# Mutational analysis of a nanobody designed against a HicB-like antitoxin

The target is a HicB-like antitoxin domain-containing protein from Desulfovibrionaceae.

Target sequence: MHYPIIIIADKARGGATIVAPDLPGLVTEGDSMEEALHNLQEAVELYLEDADHAPAPSSLDAIMNHEDVTVHGGVVAFADLDLSFLDRRPQKVTVSLPTGLLKHVDAAARKKGMTRSGFLAWSADLAMRQRRLY

Starting nanobody, numbered sequentially: QVQLVESGGGLVQAGGSLRLSCAASGFTSPIYSMRWYRQAPGKEREWVAAILARSGRTYYADSVKGRFTISRDNAKNTVYLQMNSLKPEDTAVYYCNVLTIDRGGRISQYWGQGTQVTVSA

The two are predicted to dock like this:
């Protein structure tokens, strides 16, 4: 889903601040443009974690008069946000895992008060979001 | 054992001022953003103000621009909301909200218990 955003470069420190006007209060930053955009996706998921729907994206014209554009030198762009996390319907799948690993998974899940499926989903989500994984 | 403790709420007449505080402690990851939300009875929680930890940039909802000021004290991990020219419409429970970011880039969210602000006509 494409949302208009406002990108404000931090010339003193490098990096950028990103404002998402369609999600009031959603402002992110990073040490680089790439980091700020990555943090935007993380922040959107937290912002909408209890929502049933995302707001409709505004048009470019609706955002061009925003004070972050007109006063703070922000540049309007579009972010392709992944909203698939809003689809919370469980899907039954079959997987094969090494027996020793699965034993450790089950033990770790119990320690955290989670089901096997809950722990696997949480672990997969954590692994996919780490910036150190290329 | 993350704790967010709001204070400074109360009853005030229209046109008056209040200063809210939120003391944040027990975080194991760096604070990314500190924010204020509010919820009036029978209404959805709405965002009020934000401050970014890295840049120090501040943002406000249109309904409070020019009247409210968010600030922070990094040494105390405390965020403030200075509320001036208060209106009856500002009556709500005000919540502190903190985002943290870990070394892997994961952002986590924490909420305070809220403090009541009541503005009489």
């Amino acid at each position: 889903m494409h949302y208009p955003i406002i990108i404000i470069a931090d010339k003193a420190r490098g990096g950028a601040t990103i404002v998402a006007p369609d999600l009031p209060g959603l402002v992110t930053e990073g040490d680089s443009m790439e980091e700020a955009l990555h943090n935007l996706q993380e922040a959107v998921e937290l912002y909408l974690e209890d929502a049933d729907h995302a707001p409709a994206p505004s048009s470019l014209d609706a955002i061009m008069n925003h004070e972050d554009v007109t006063v703070h030198g922000g540049v309007v762009a579009f972010a392709d946000l992944d909203l698939s996390f809003l689809d919370r319907r469980p899907q039954k799948v079959t997987v094969s895992l090494p027996t020793g690993l699965l034993k450790h998974v089950d033990a770790a899940a119990r320690k955290k008060g989670m089901t096997r499926s809950g722990f696997l989903a949480w672990s997969a989500d954590l692994a996919m979001r780490q910036r150190r994984l290329y | 054992q993350v704790q967010l403790v709001e204070s400074g709420g109360g009853l005030v007449q229209a046109g008056g001022s209040l200063r809210l505080s939120c003391a944040a402690s027990g975080f194991t990851s760096p604070i990314y953003s500190m924010r204020w939300y509010r919820q009036a009875p029978g209404k959805e929680r709405e965002w009020v103000a934000a401050i970014l930890a890295r840049s120090g940039r501040t943002y406000y909802a249109d309904s409070v621009k020019g009247r409210f000021t968010i600030s922070r004290d990094n040494a105390k991990n405390t965020v403030y909301l200075q509320m001036n020219s208060l209106k009856p419409e500002d009556t709500a429970v005000y919540y502190c909200n903190v985002l943290t970011i870990d070394r892997g880039g994961r952002i986590s969210q924490y909420w305070g218990q809220g403090t009541q602000v009541t503005v009489s006509a």

Every structure and every effect on binding described here comes from computation rather than experiment.

## 1. Y32F

Y32F, in CDR1, performs about as well in silico as the starting design, which remains the incumbent. Binder Tyr32 rests against target Thr28 and Glu29 and hydrogen-bonds to the Glu29 backbone. Phenylalanine loses that bond but keeps the packing and adds target Asn39, so loss and gain may cancel.

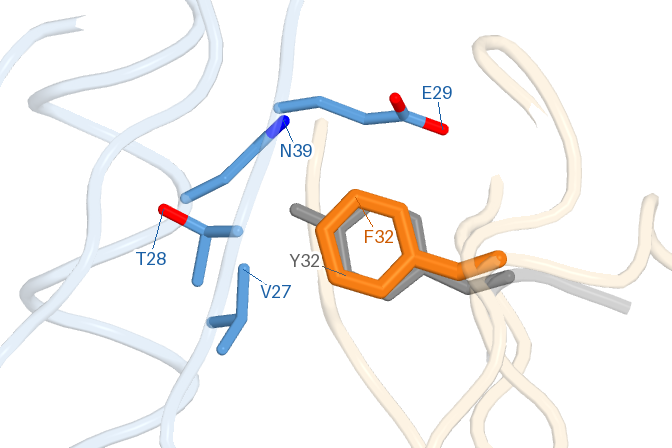
Y32F beside target Thr28, Glu29 and Asn39, with the old side chain gray, the new one orange and target residues blue. Only one of the repeated predictions is pictured each time, with dashes for its possible hydrogen bonds; some don't hold up in repeat predictions, and the text doesn't count them.

## 2. S55N and Y59D

With S55N and Y59D in CDR2, the nanobody is expected to be a much weaker binder. In the incumbent, Ser55 hydrogen-bonds to target Glu29, and Tyr59 covers target Thr17, Val19 and Val27. The variant cannot be placed reliably. A carboxylate would plausibly suit this largely nonpolar patch poorly, although neither mutation is tested alone.

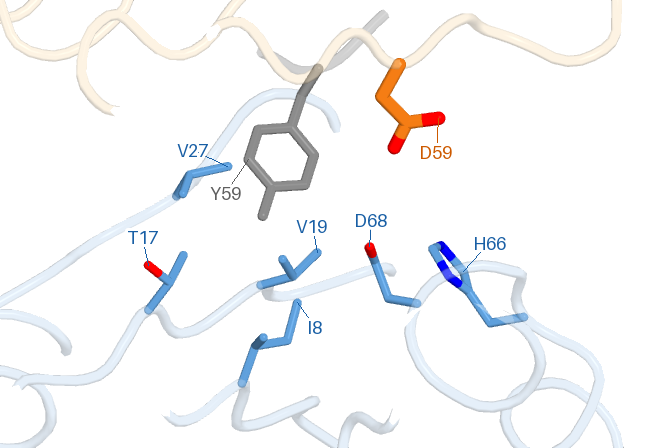
Y59D near target Thr17, Val19, Val27 and Asp68.

## 3. S55A

S55A leaves predicted binding essentially unchanged and is not kept. Alanine retains the backbone hydrogen bond to target Glu29 but loses the one made by the serine hydroxyl, while binder Arg54 stops packing against target Asp31. The hydroxyl appears dispensable.

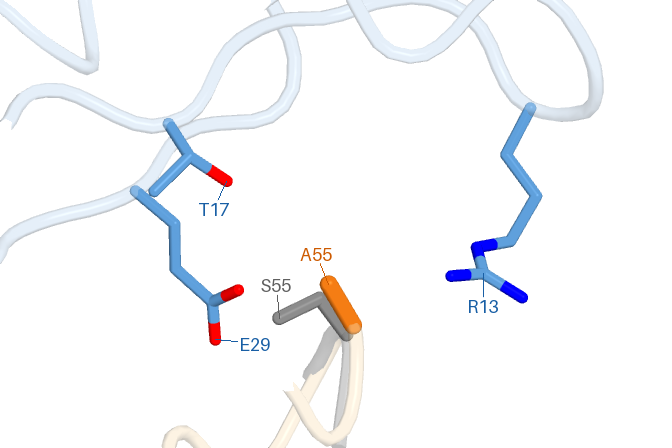
S55A with target Arg13, Thr17 and Glu29.

## 4. L52I

The CDR2 mutation L52I underperforms the incumbent in silico. Binder Leu52 lies against target Val27 and Glu29, and the variant has no dependable binding geometry. Isoleucine is the same size but branches nearer the backbone, which suggests that shape matters here beyond hydrophobicity.

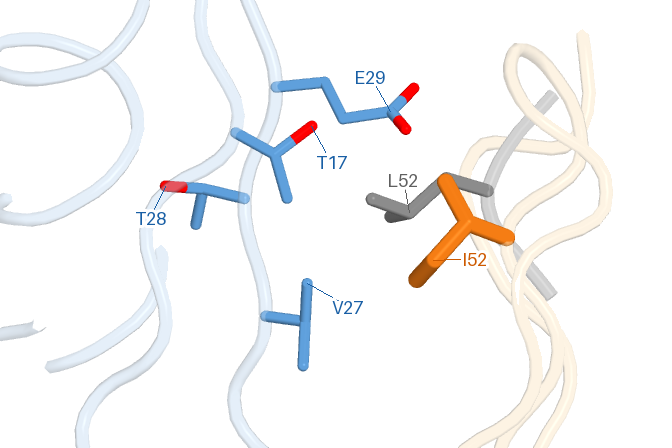
L52I beside target Thr17, Val27 and Glu29.

## 5. S108T

S108T, in CDR3, ties with the incumbent in silico and is not adopted. Serine and threonine both only graze target Leu46, so the added methyl group probably has little to engage.

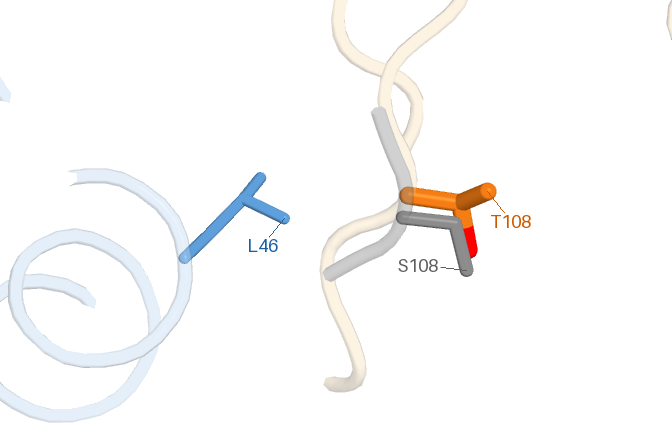
S108T and target Leu46.

## 6. R35V and L52I

Combining R35V in CDR1 with L52I is expected to give a far weaker binder. Binder Arg35 only brushes target Gly25 and Tyr47, while Leu52 meets target Val27 and Glu29; the variant's placement is uncertain. The drop exceeds that for L52I alone, implicating R35V, although the sparse contacts of Arg35 do not explain why.

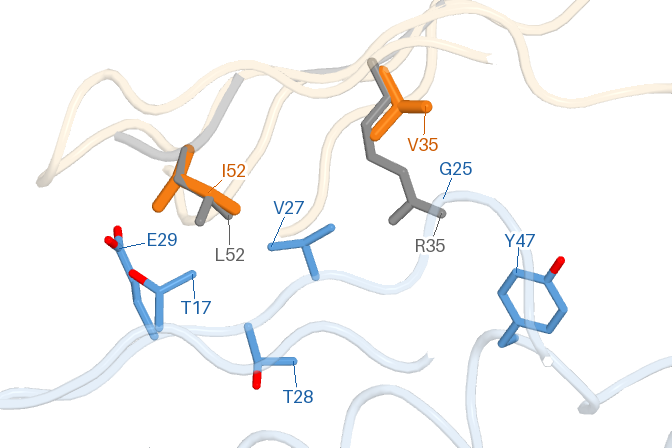
R35V and L52I overlaid on the incumbent's pose, near target Gly25, Val27, Glu29 and Tyr47.

## 7. R54S and R57I

The CDR2 pair R54S and R57I underperforms by a wide margin in silico. Binder Arg54 forms salt bridges with target Asp10 and Asp31 and hydrogen-bonds to the Gly14 backbone. Binder Arg57 lies along target Ile8 and Thr17 and pairs with Asp68. No reliable complex emerges, possibly because the shorter, uncharged replacements cannot sustain these interactions.

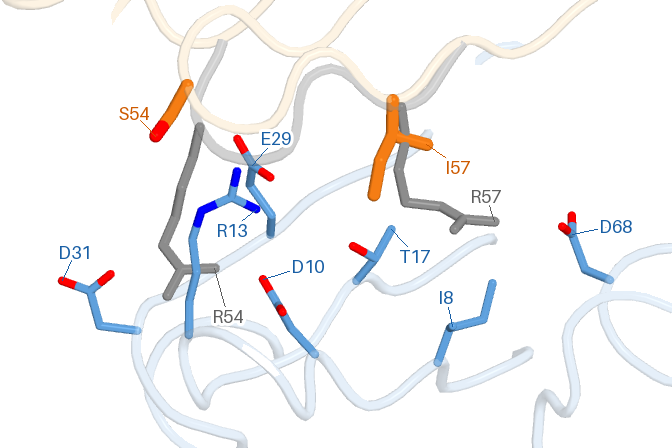
R54S and R57I overlaid on the incumbent's pose, with target Ile8, Asp10, Asp31 and Asp68.

## 8. R54D and R106D

A much weaker binder is expected from R54D together with R106D in CDR3. Both arginines face acidic target residues: Arg54 pairs with Asp10 and Asp31, and Arg106 with Glu42. The variant's contacts cannot be assigned with confidence, but repulsion from these carboxylates probably outweighs any relief from removing a positive charge beside target Arg129.

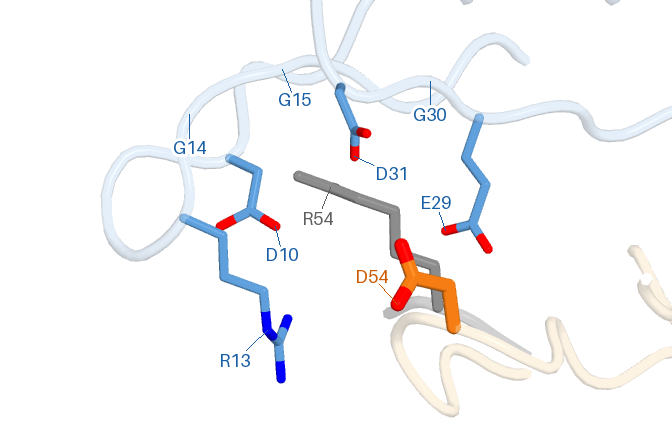
R54D superimposed on the incumbent's pose, near target Asp10, Glu29 and Asp31.

## 9. G105Q

G105Q, in CDR3, outperforms in silico and becomes the incumbent. Binder Gly105 makes only glancing contact with target Asn39 and Glu42, whereas Gln105 packs against target Arg131 and uses its own backbone to hydrogen-bond to it. This additional anchor near the target's C-terminus may account for the gain.

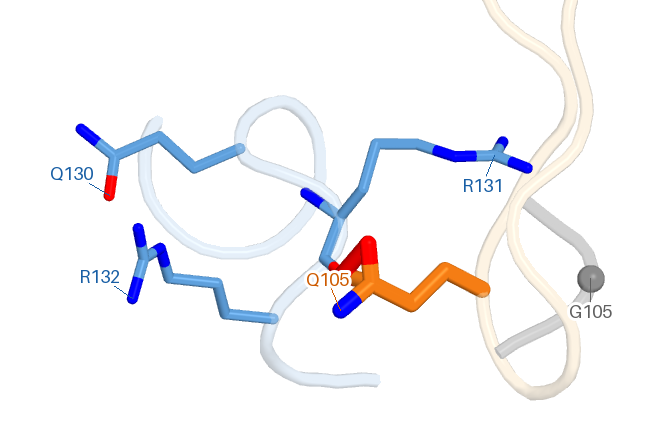
G105Q with target Gln130, Arg131 and Arg132.

## 10. Y32H

Adding Y32H is expected to make a stronger binder, and the mutation is carried forward with G105Q. Histidine keeps the contact with target Thr28 and the bond to the Glu29 backbone but gives up packing against Glu29 and Asn39. Binder Arg35 gains a hydrogen bond to the target Val27 backbone, Ala53 gains one to target Glu29, and Tyr59 reaches target Asp68, while Ile107 leaves target Leu46. The smaller polar ring may let neighbouring residues settle closer.

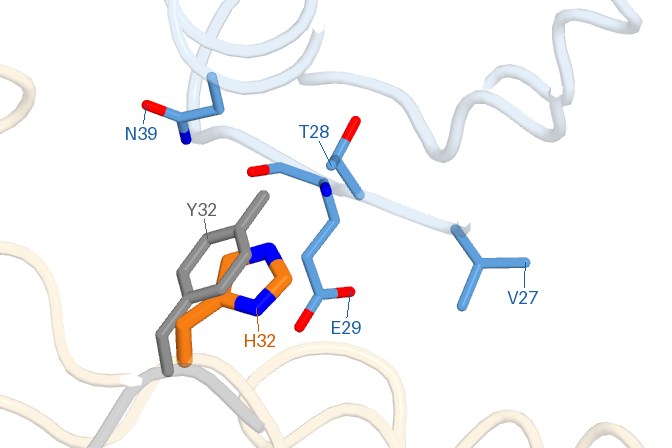
Y32H beside target Val27, Thr28, Glu29 and Asn39.

## 11. L52R and I101L

L52R with the CDR3 mutation I101L underperforms severely in silico. The incumbent sets Leu52 against target Val27 and Glu29, and Ile101 against target Asn39, while the variant has no well-defined placement. Arginine may be too long and polar for position 52 despite the nearby glutamate, but I101L could also contribute.

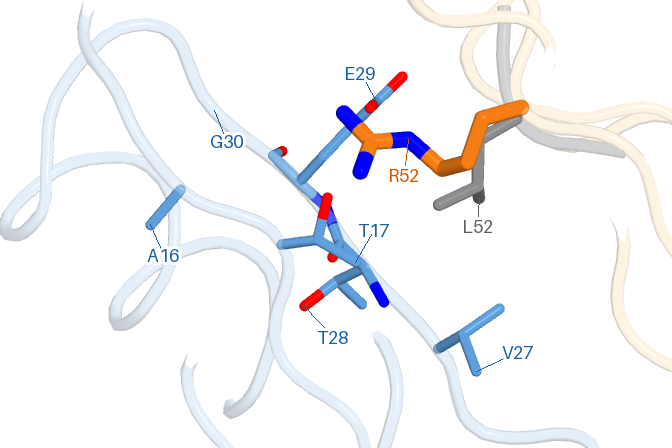
L52R overlaid on the incumbent's pose, with target Thr17, Val27 and Glu29.

## 12. I107V

The CDR3 variant I107V is expected to be a weaker binder. Binder Ile107 sits on a target helix at Glu42 and Ala43. Valine keeps Glu42 but trades Ala43 for Leu46, and the salt bridge between framework Lys65 and target Glu67 disappears. The shorter side chain may fill this helical surface less well.

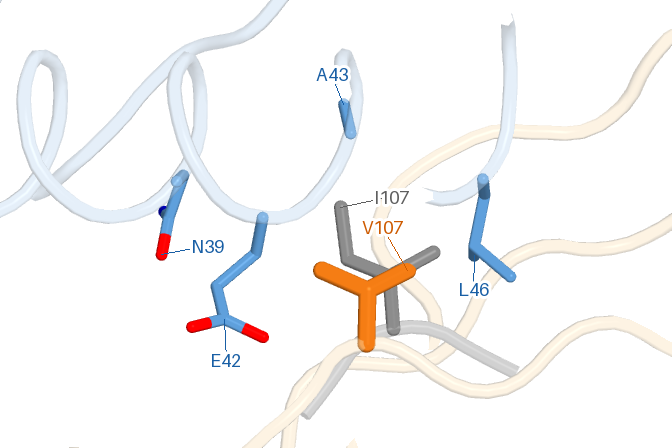
I107V against target Glu42, Ala43 and Leu46.

## 13. L52D and R106Y

In silico, L52D plus R106Y greatly underperforms the incumbent. No trustworthy complex is obtained. Aspartate would put charge beside target Val27 and Glu29, where leucine packs, and tyrosine cannot replace the salt bridges from binder Arg106 to target Glu42 and Glu45. Either change could be responsible.

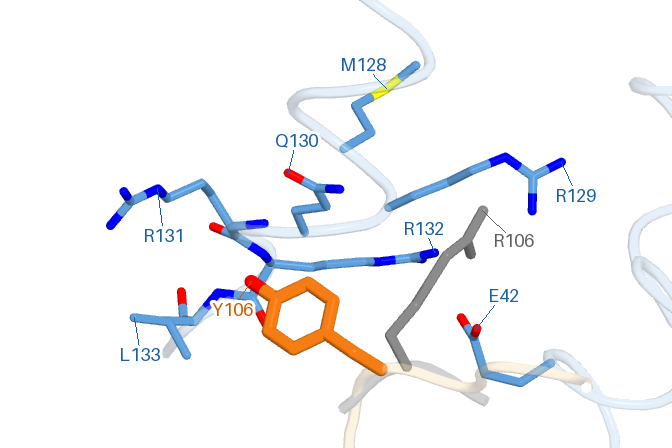
R106Y superimposed on the incumbent's pose, near target Glu42, Met128 and Arg129.

## 14. R54T and L99I

R54T with L99I in CDR3 is expected to yield a weaker binder. Thr54 hydrogen-bonds to target Glu29 but lacks the arginine's salt bridges to Asp10 and Asp31 and its bonds to Arg13 and Gly14. Binder position 99 loses a marginal contact with target Leu46. New packing by binder Leu52 and Ile107 apparently fails to compensate. The contact losses point toward position 54, though it is not isolated.

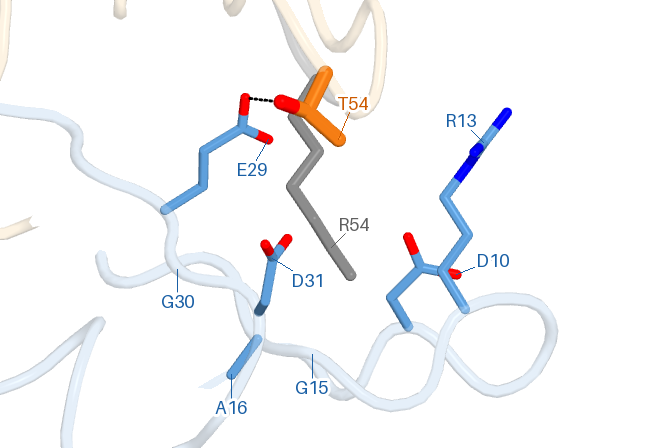
R54T among target Asp10, Arg13, Glu29 and Asp31.

## 15. Y59H

Predicted binding holds steady with Y59H, so the incumbent stays. Binder Tyr59 touches target Val19, Val27 and Asp68, whereas histidine reaches only Val27. A ring over that valine may be sufficient.

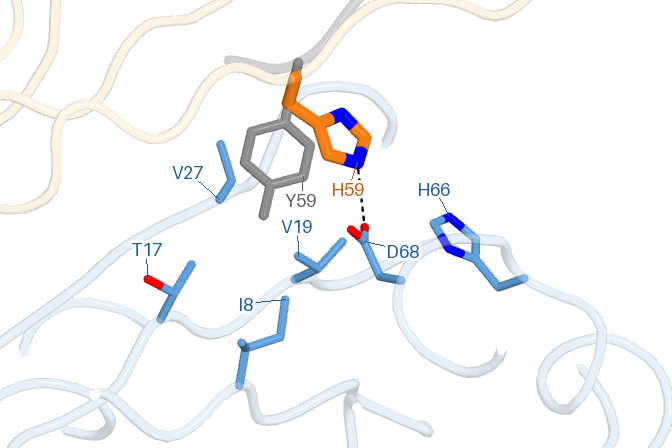
Y59H near target Val19, Val27 and Asp68.

## 16. R35G and G104P

R35G paired with G104P in CDR3 underperforms in silico. Glycine removes the hydrogen bonds from binder Arg35 to the backbone of target Gly25 and Val27. Proline, which has no amide hydrogen, loses the backbone bond from Gly104 to target His38. At target Leu46, binder Ile107 gains contact and Gln109 loses it. The missing bonds at either mutated site could explain the decline.

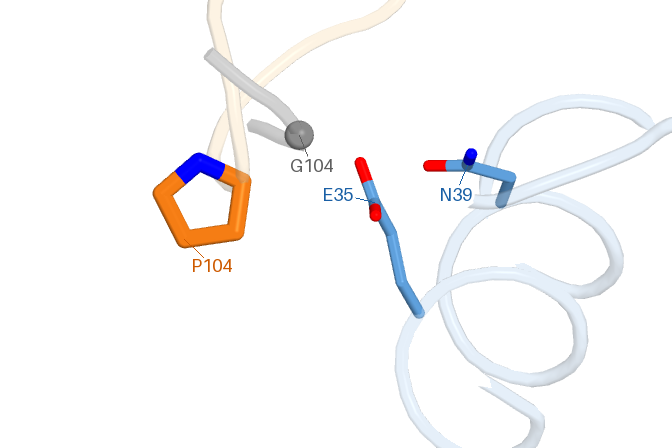
G104P with target Glu35 and Asn39.

## 17. R54Y and Y59F

With R54Y and Y59F, the design is expected to be a stronger binder, and both mutations enter the incumbent. Tyr54 forfeits the salt bridges but still packs against target Glu29 and Asp31 and bonds to the Arg13 and Gly14 backbone, without placing a positive charge beside Arg13. Phe59 keeps target Val19 and Val27 and exchanges Asp68 for Thr17.

Binder His32 and Arg57 gain hydrogen bonds to target Thr28 and Thr17, respectively, and Ile101 meets target Glu42, while Trp47 loses target Pro24. Reduced repulsion and a better nonpolar match are both plausible causes, but they cannot be separated.

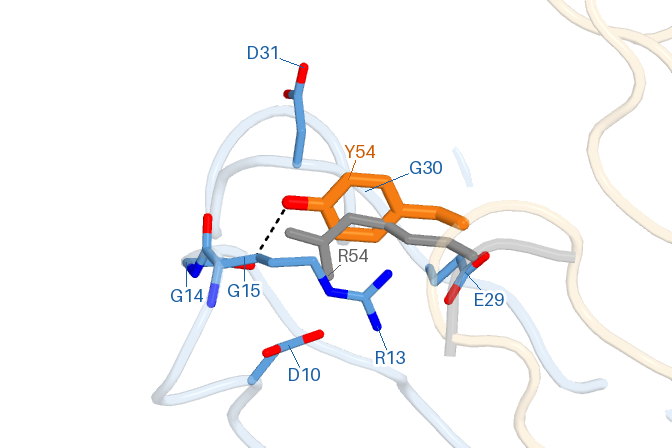
R54Y among target Asp10, Arg13, Gly14, Glu29 and Asp31.

## 18. L52A and R57L

L52A with R57L underperforms the new incumbent in silico. Alanine scarcely reaches the target surface at Thr17, Val27 and Glu29 that Leu52 covers. Leu57 keeps the packing against target Ile8 and Thr17 but loses the hydrogen bond to Thr17. Despite some new contacts elsewhere, binder Arg35 and Tyr54 also lose bonds to the target backbone, suggesting that the disturbance spreads beyond the mutated sites.

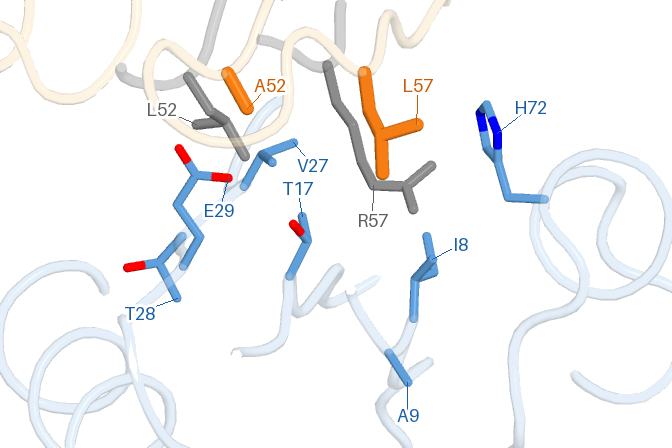
L52A and R57L with target Ile8, Thr17, Val27 and Glu29.

## Final design and target preferences

The best design, from step 17, carries Y32H, R54Y, Y59F and G105Q. Its interface is confidently modelled, and it is expected to be a far stronger binder than the starting nanobody.

Final sequence: QVQLVESGGGLVQAGGSLRLSCAASGFTSPIHSMRWYRQAPGKEREWVAAILAYSGRTFYADSVKGRFTISRDNAKNTVYLQMNSLKPEDTAVYYCNVLTIDRGQRISQYWGQGTQVTVSA

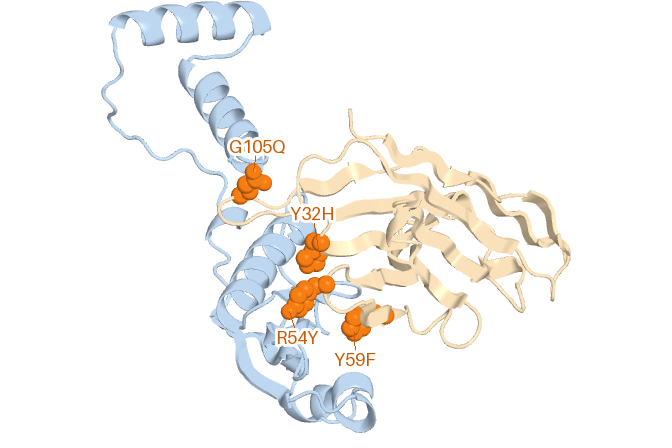
The final complex, with the target pale blue, the binder pale orange and side chains that differ from the start as orange spheres.

The predictions favor a binder that fits closely over the target strands bearing Thr17, Val19 and Val27 to Glu29. On the binder, this means leucine at 52, a ring such as phenylalanine at 59, histidine at 32, and arginines at 35 and 57 for hydrogen bonding. Position 54 appears to need a large side chain that can bond to the target backbone at Arg13 and Gly14, but it need not be charged.

CDR3 holds a second surface, with Ile107 on the target helix at Glu42, Ala43 and Leu46, and Arg106 paired with target Glu42 and Glu45. Glutamine is favored over glycine at 105, although in the final model target Arg131 is engaged instead by binder Asp102 and the binder's own Thr28.

The predictions disfavor replacing binder Leu52 or shortening Ile107. Paired mutations, which give less direct evidence, also argue against small residues at 35 or 54, aliphatic residues at 57, and aspartate facing the target's acidic or nonpolar patches. Conservative changes at binder positions 55 and 108 make little difference.